# Nanobody variants against the regulatory protein MunI

A lysine at the end of a helix stood at the center of the binding site on the regulatory protein MunI from Candidatus Roizmanbacteria. The binder was a nanobody that approached this site mainly through its third complementarity-determining region, CDR3. All structures and changes in binding described here were computed, and none was tested experimentally.

Target sequence: MKYKHTYGRLGKEISRIRKAKDISQDNLAVNCNIDRSYLSEIEEGKANPSLKILCNIADGLNIQISQLFINI

Starting nanobody: QVQLVESGGGSVQAGGSLRLSCAASGSVSSLKTKAWFRQAPGKGREGVAVIGRSITYADAVKGRFTISQDNAKNTLYLQMNSLKPEDTAMYYCAADSWEITADYGFEAELYLYWGQGTQVTVSS

Structure prediction before any mutation:
């Protein structure tokens, strides 16, 4: 239950940064070598992405991975 | 990957002008958003001007500062006119390979690449 809110906040921050940089889910998903549907689940807080996936997402967004956790 | 080096800082009397330069080197062909930030002693880093799809200025510098770029030289400029003591700060060049939308252009955490800063001091 606690971790459900954490995944929700993580997904919201990913979505916020992606939109702030005008990046589509399709484009980010291609850069991260994951399905767009999986990225959508991550952004909705419905997935449990590995650290490797999160590092790839941070690289695709051109940010430090710590920025993904600023609201956790 | 990308290196940013600022120059042109210094000391000037109020009402004077300075022009800052930021030379970009490395993998510079994909830089879509470039910005100037500044940080005064005891304050947080704040956005000054952004150039991407459009140009945005902080209210405090509108009409006095002009951001521009020379793509042939991979150089970003900040022309600062009518300088005031409150413009005293360390000025930083920042850039990113994504387009950062105008509403977010002053969020420093969105910029991957940063210069070392150049000091601007405006005496009364």
């Amino acid at each position: 239950m606690k971790y459900k809110h954490t995944y929700g906040r993580l997904g919201k921050e990913i979505s916020r940064i992606r939109k702030a940089k005008d990046i589509s889910q399709d484009n980010l998903a291609v850069n991260c070598n994951i399905d767009r549907s999986y990225l959508s689940e991550i952004e909705e807080g419905k997935a449990n992405p590995s650290l490797k996936i999160l590092c790839n997402i941070a690289d695709g967004l051109n940010i430090q991975i710590s920025q993904l956790f600023i609201n956790i | 990957q990308v290196q940013l080096v600022e120059s042109g800082g210094g000391s000037v009397q109020a009402g004077g002008s300075l022009r800052l330069s930021c030379a970009a080197s490395g993998s510079v062909s994909s830089l879509k958003t470039k910005a100037w930030f500044r940080q005064a002693p005891g304050k947080g880093r704040e956005g000054v001007a952004v150039i991407g799809r459009s140009i945005t200025y902080a209210d405090a510098v509108k009409g006095r500062f002009t951001i521009s770029q020379d793509n042939a030289k991979n150089t970003l400029y900040l022309q600062m006119n009518s300088l005031k003591p409150e413009d005293t700060a360390m000025y930083y060049c920042a850039a990113d390979s994504w387009e950062i939308t105008a509403d977010y252009g002053f969020e420093a955490e969105l910029y991957l690449y940063w210069g070392q800063g150049t000091q601007v001091t405006v005496s009364s």

Residues were numbered sequentially along each chain, without an antibody numbering scheme. In the starting model, the central lysine, Lys21, formed a salt bridge with binder Asp96 and lay against binder Trp98, Ile100 and Leu110. Each variant was built from and compared with the reference, the best design up to that point.

## 1. Asparagine in place of Glu109

Predicted affinity rose with asparagine in place of Glu109 in CDR3. The glutamate had formed a salt bridge with target Arg16 and rested against Gln67. Asparagine gave up the bridge but kept the packing and hydrogen-bonded to Gln67, suggesting that a neutral amide suited this neighbor better. This variant became the reference.

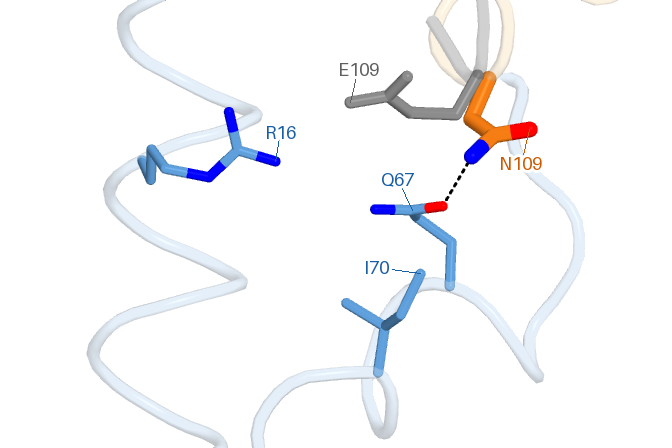
Asparagine (orange) in place of Glu109 (gray), with target Arg16, Gln67 and Ile70 (blue). These views use one predicted model apiece and draw its polar contacts as dashes; the text follows the consensus of the predictions, so the two can differ.

## 2. Histidine in place of Asn109, glutamine in place of Leu110

Histidine in place of Asn109 and glutamine in place of Leu110, both in CDR3, lowered predicted affinity sharply. Asn109 had bonded to target Gln67, while Leu110 had lain against Ile17 and Lys21. The variant could not be placed reliably on the target. A polar amide may have fitted poorly in the leucine's nonpolar surroundings, but the mutations were not separated.

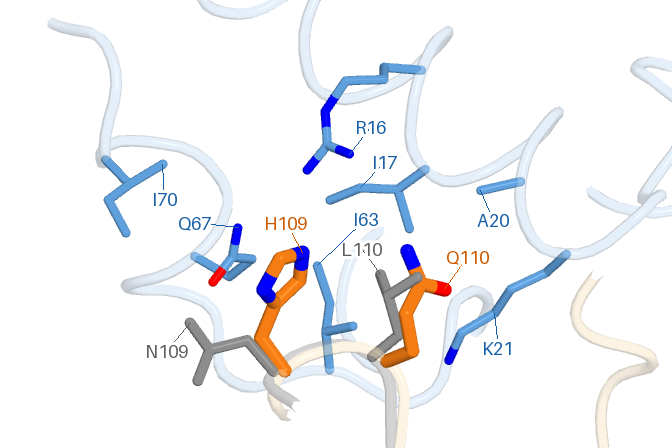
Histidine in place of Asn109 and glutamine in place of Leu110, overlaid on the reference pose near target Ile17, Lys21 and Gln67.

## 3. Tyrosine in place of Arg53

With tyrosine in place of Arg53 in CDR2, predicted affinity fell. The arginine had formed a salt bridge with Asp22 in a target loop, whereas tyrosine made no lasting contact. Losing the charge pair probably explained the decline.

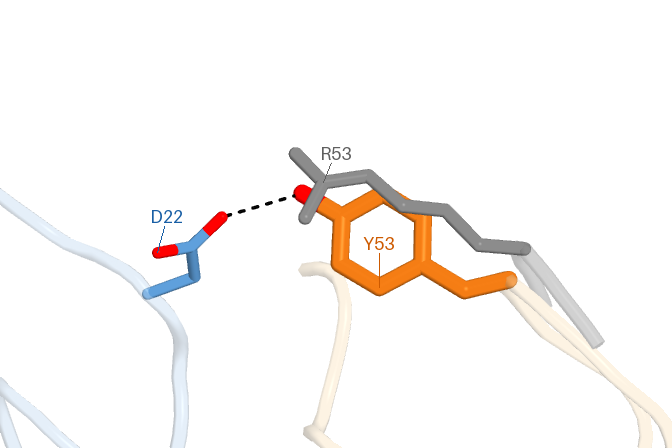
Tyrosine in place of Arg53, with target Asp22.

## 4. Threonine in place of Glu99

Threonine in place of Glu99 in CDR3 raised predicted affinity. Both side chains only grazed target Ala20, Lys21 and Asp22, so direct contacts did not explain the gain. Elsewhere, binder Asp96 acquired a hydrogen bond and packing with target Asn62, hinting at a better-seated loop. The mutation was carried forward.

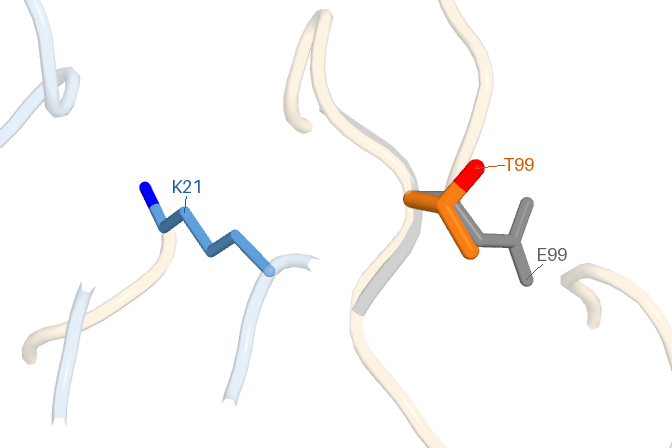
Threonine in place of Glu99, with target Lys21.

## 5. Histidine in place of Tyr104, phenylalanine in place of Leu110

Predicted affinity fell steeply for the CDR3 variant with histidine in place of Tyr104 and phenylalanine in place of Leu110. Histidine still rested on target Ala20. Phenylalanine kept the leucine's contacts with Ile17 and Lys21 and also reached Ala20, but binder Asp96 lost its hydrogen bond to target Asn62. The bulkier ring may have shifted the loop, although either mutation could have been responsible.

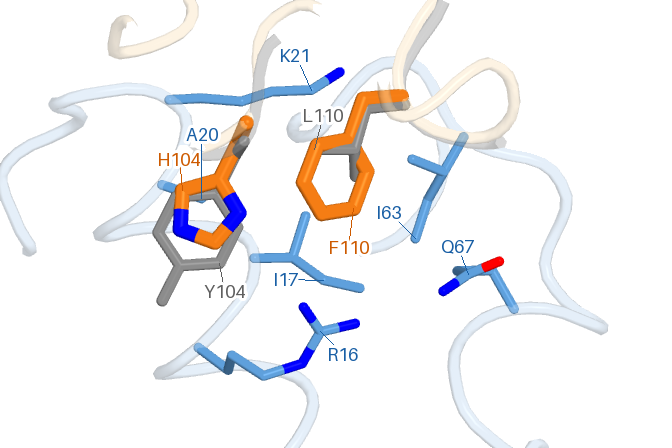
Histidine in place of Tyr104 and phenylalanine in place of Leu110, with target Ile17, Ala20 and Lys21.

## 6. Tyrosine in place of Asp96

A large fall in predicted affinity followed from tyrosine in place of Asp96 in CDR3. The aspartate had linked target Lys21, through a salt bridge, with Asn62, through a hydrogen bond. No dependable binding geometry emerged for the variant, plausibly because a large neutral ring could not fill the role of a compact carboxylate.

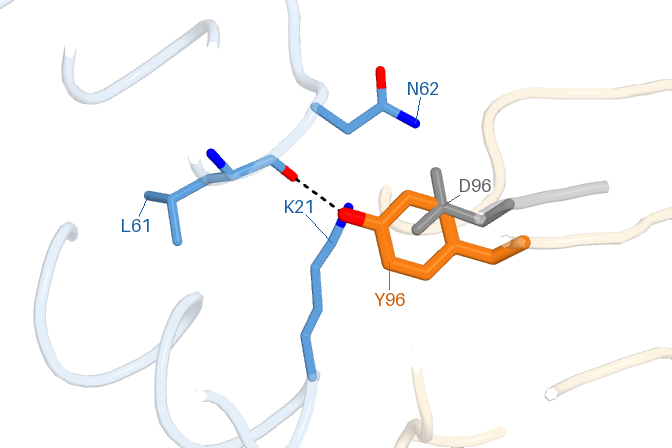
Tyrosine in place of Asp96, with target Lys21, Leu61 and Asn62.

## 7. Threonine in place of Leu110

Threonine in place of Leu110 in CDR3 greatly reduced predicted affinity. The leucine had covered target Ile17 and Lys21, with its backbone hydrogen-bonded to that lysine. With threonine, the complex was too uncertain to assign contacts. The shorter, more polar side chain probably fitted this patch poorly.

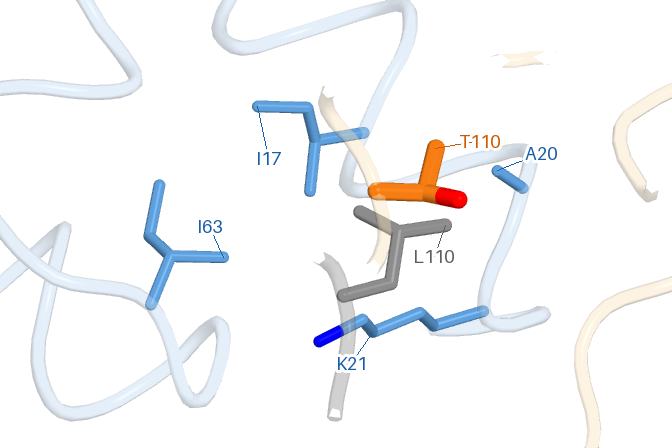
Threonine in place of Leu110, with target Ile17, Ala20, Lys21 and Ile63.

## 8. Asparagine in place of Trp98, valine in place of Thr99

With asparagine in place of Trp98 and valine in place of Thr99 in CDR3, predicted affinity dropped sharply. Tryptophan had spanned target Lys21, Ile23, Asn27 and Asn62 and hydrogen-bonded to the Gly60 backbone. Asparagine reached only Lys21, and binder Asp96 stopped packing against target Asn62. Valine remained as peripheral as threonine, so the lost ring was the likelier cause, though it was not isolated.

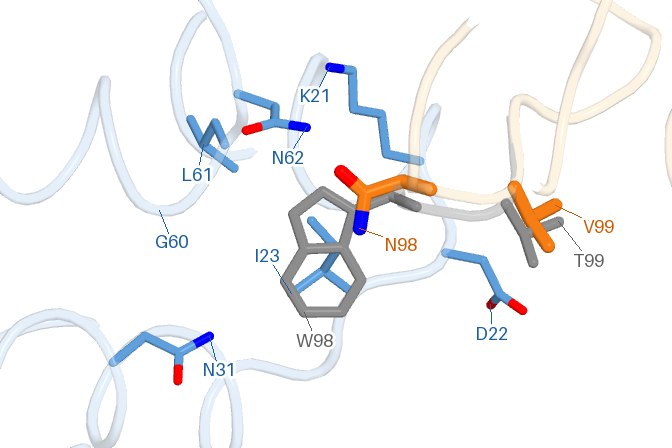
Asparagine in place of Trp98 and valine in place of Thr99, with target Lys21, Ile23, Gly60 and Asn62.

## 9. Tryptophan in place of Leu110

Predicted affinity fell far below the reference with tryptophan in place of Leu110 in CDR3. The leucine's fit against target Ile17 and Lys21 gave way to an unresolved binding arrangement. Taken with the threonine variant, this suggested that size and shape mattered here as well as hydrophobicity.

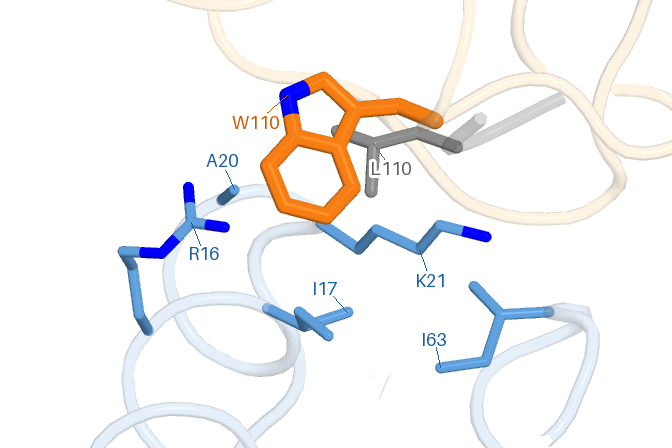
Tryptophan in place of Leu110, with target Ile17, Ala20, Lys21 and Ile63.

## 10. Lysine in place of Tyr104

Lysine in place of Tyr104 in CDR3 caused a steep fall in predicted affinity. Like tyrosine, it lay against target Ala20, but it brought a positive charge close to Arg16. Binder Ile100 also lost contact with target Lys21. Repulsion probably contributed, and the loss of the tyrosine ring may have too.

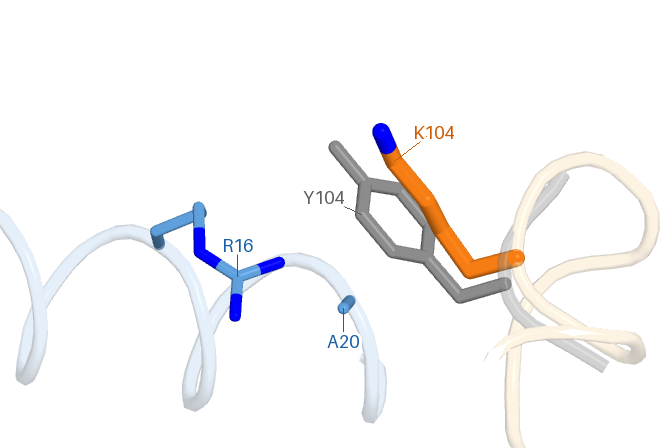
Lysine in place of Tyr104, with target Arg16 and Ala20.

## 11. Threonine in place of Ser97, lysine in place of Leu112

Threonine in place of Ser97 and lysine in place of Leu112, both in CDR3, raised predicted affinity. Threonine preserved the serine's hydrogen bond to target Asn62, and lysine packed against Asn62 as leucine had. These unchanged contacts did not explain the gain, and neither mutation could be credited alone. Both entered the reference.

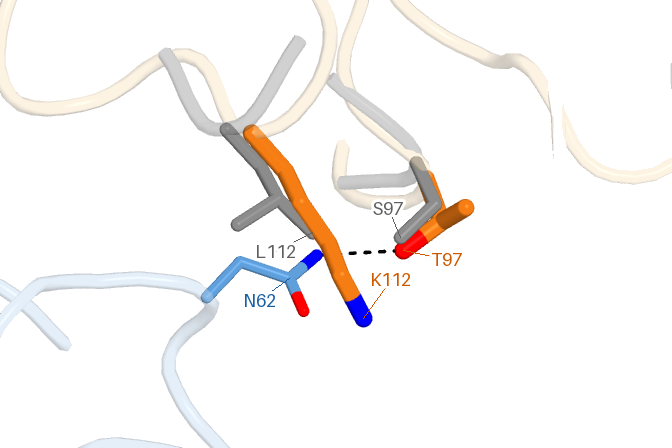
Threonine in place of Ser97 and lysine in place of Leu112, with target Asn62.

## 12. Arginine in place of Glu107

Predicted affinity declined with arginine in place of Glu107 in CDR3. A salt bridge with target Arg16 became a close approach of positive charges, and binder Leu110 lost its packing against target Ile17. Repulsion may have loosened this side of the loop.

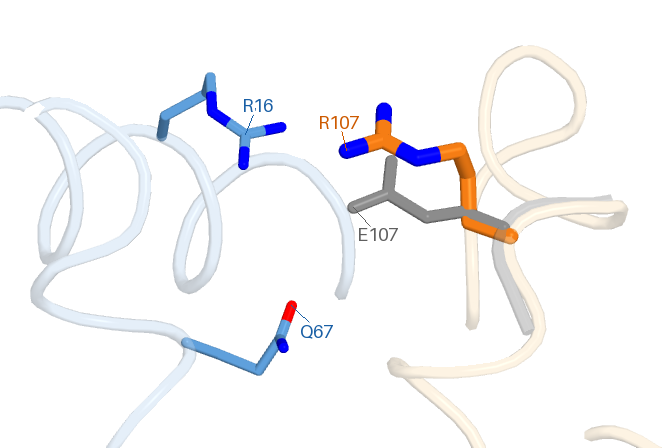
Arginine in place of Glu107, with target Arg16 and Gln67.

## 13. Lysine in place of Thr97

For lysine in place of Thr97 in CDR3, predicted affinity fell. Lysine touched target Asn62 without reproducing the threonine's hydrogen bond, and binder Trp98 no longer packed against that asparagine. A short side chain bearing a hydroxyl, as in serine or threonine, appeared to fit better.

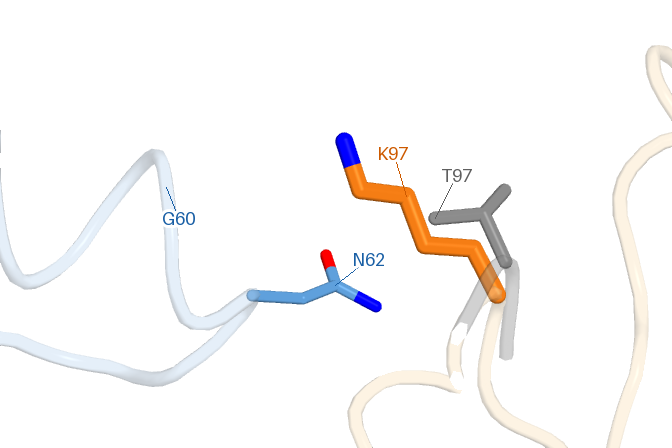
Lysine in place of Thr97, with target Gly60 and Asn62.

## 14. Phenylalanine in place of Trp98

Phenylalanine in place of Trp98 in CDR3 left predicted affinity essentially unchanged. It still covered target Lys21, Ile23 and Asn62, but lacked the Asn27 contact and the bond to the Gly60 backbone. Binder Tyr104 gained packing with target Arg16, while binder Asp96 lost packing with target Asn62. Aromatic coverage thus seemed more important than the indole hydrogen bond. The reference retained tryptophan.

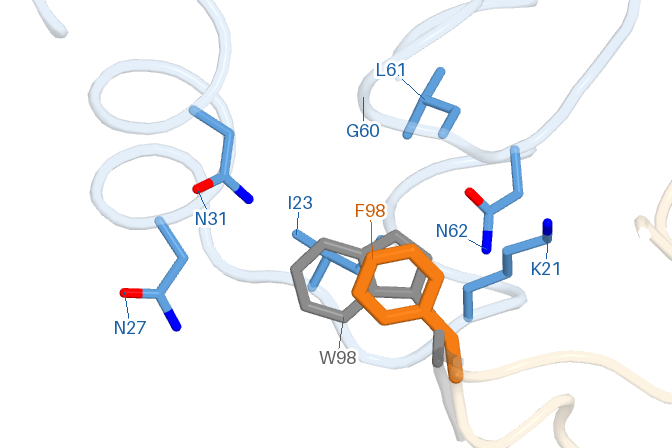
Phenylalanine in place of Trp98, with target Lys21, Ile23, Asn27, Gly60 and Asn62.

## 15. Valine in place of Thr99, alanine in place of Leu110

Valine in place of Thr99 and alanine in place of Leu110 in CDR3 lowered predicted affinity greatly. Valine now rested on target Asp22, which threonine had only brushed. Alanine kept the backbone bond to Lys21 but lost the leucine's packing. Binder Tyr104 gained contact with target Ile17 and Lys21, and binder Thr101 packed against target Ala20, yet binder Glu107 lost its bridge to target Arg16. The loop may have rearranged around the vacated space, though neither mutation was tested alone.

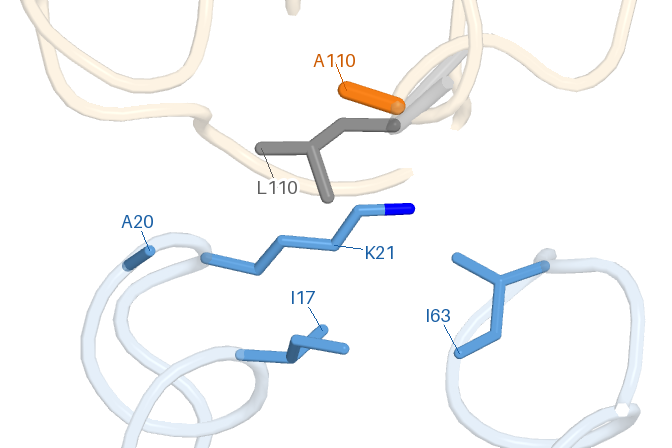
Alanine in place of Leu110, with target Ile17, Ala20, Lys21 and Ile63.

## 16. Leucine in place of Trp98, aspartate in place of Leu110

Predicted affinity dropped steeply with leucine in place of Trp98 and aspartate in place of Leu110 in CDR3. Both original residues had packed against target Lys21, and the variant yielded no trustworthy placement. Removing the ring or putting a charge beside target Ile17 could each have contributed.

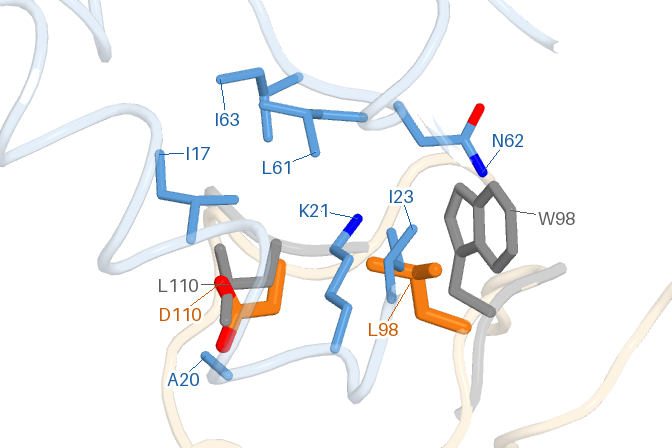
Leucine in place of Trp98 and aspartate in place of Leu110, overlaid on the reference pose near target Ile17, Lys21, Ile23 and Asn62.

## Final design and the preferences of the site

Variant 11 was the best design overall, with a confidently modeled interface and far higher predicted affinity than the start. It carried threonine in place of both Ser97 and Glu99, asparagine in place of Glu109, and lysine in place of Leu112.

Final nanobody: QVQLVESGGGSVQAGGSLRLSCAASGSVSSLKTKAWFRQAPGKGREGVAVIGRSITYADAVKGRFTISQDNAKNTLYLQMNSLKPEDTAMYYCAADTWTITADYGFEANLYKYWGQGTQVTVSS

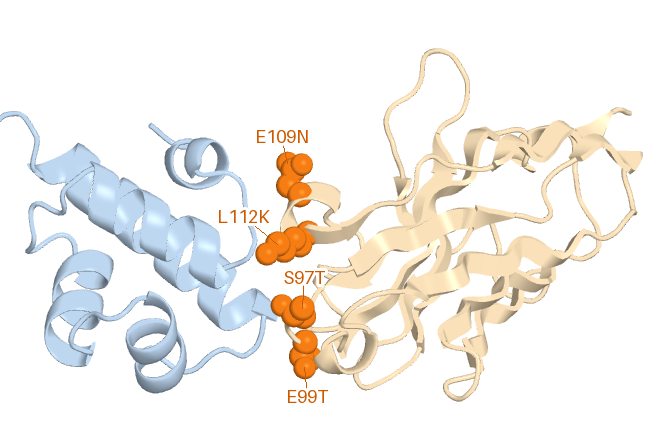
The final complex, with the target in pale blue, the binder in pale orange and the mutated side chains as orange spheres.

The predictions favored surrounding target Lys21 with an aspartate at binder position 96, an aromatic ring at 98 and leucine at 110. They also favored a small hydroxyl-bearing residue at 97 for target Asn62, arginine at 53 for Asp22, glutamate at 107 for Arg16 and tyrosine at 104 against Ala20. Neutral polar residues were preferred over glutamate at 99 and 109. Binder Ile100 and Thr101 contacted target Lys21 and Ala20, respectively, but were never varied.

The predictions disfavored positive charge near target Arg16, a bulky neutral residue at binder position 96 and nonaromatic residues at 98, although the last were tested only alongside other mutations. Above all, they argued against replacing Leu110, since every variant that did so, alone or in combination, had far lower predicted affinity.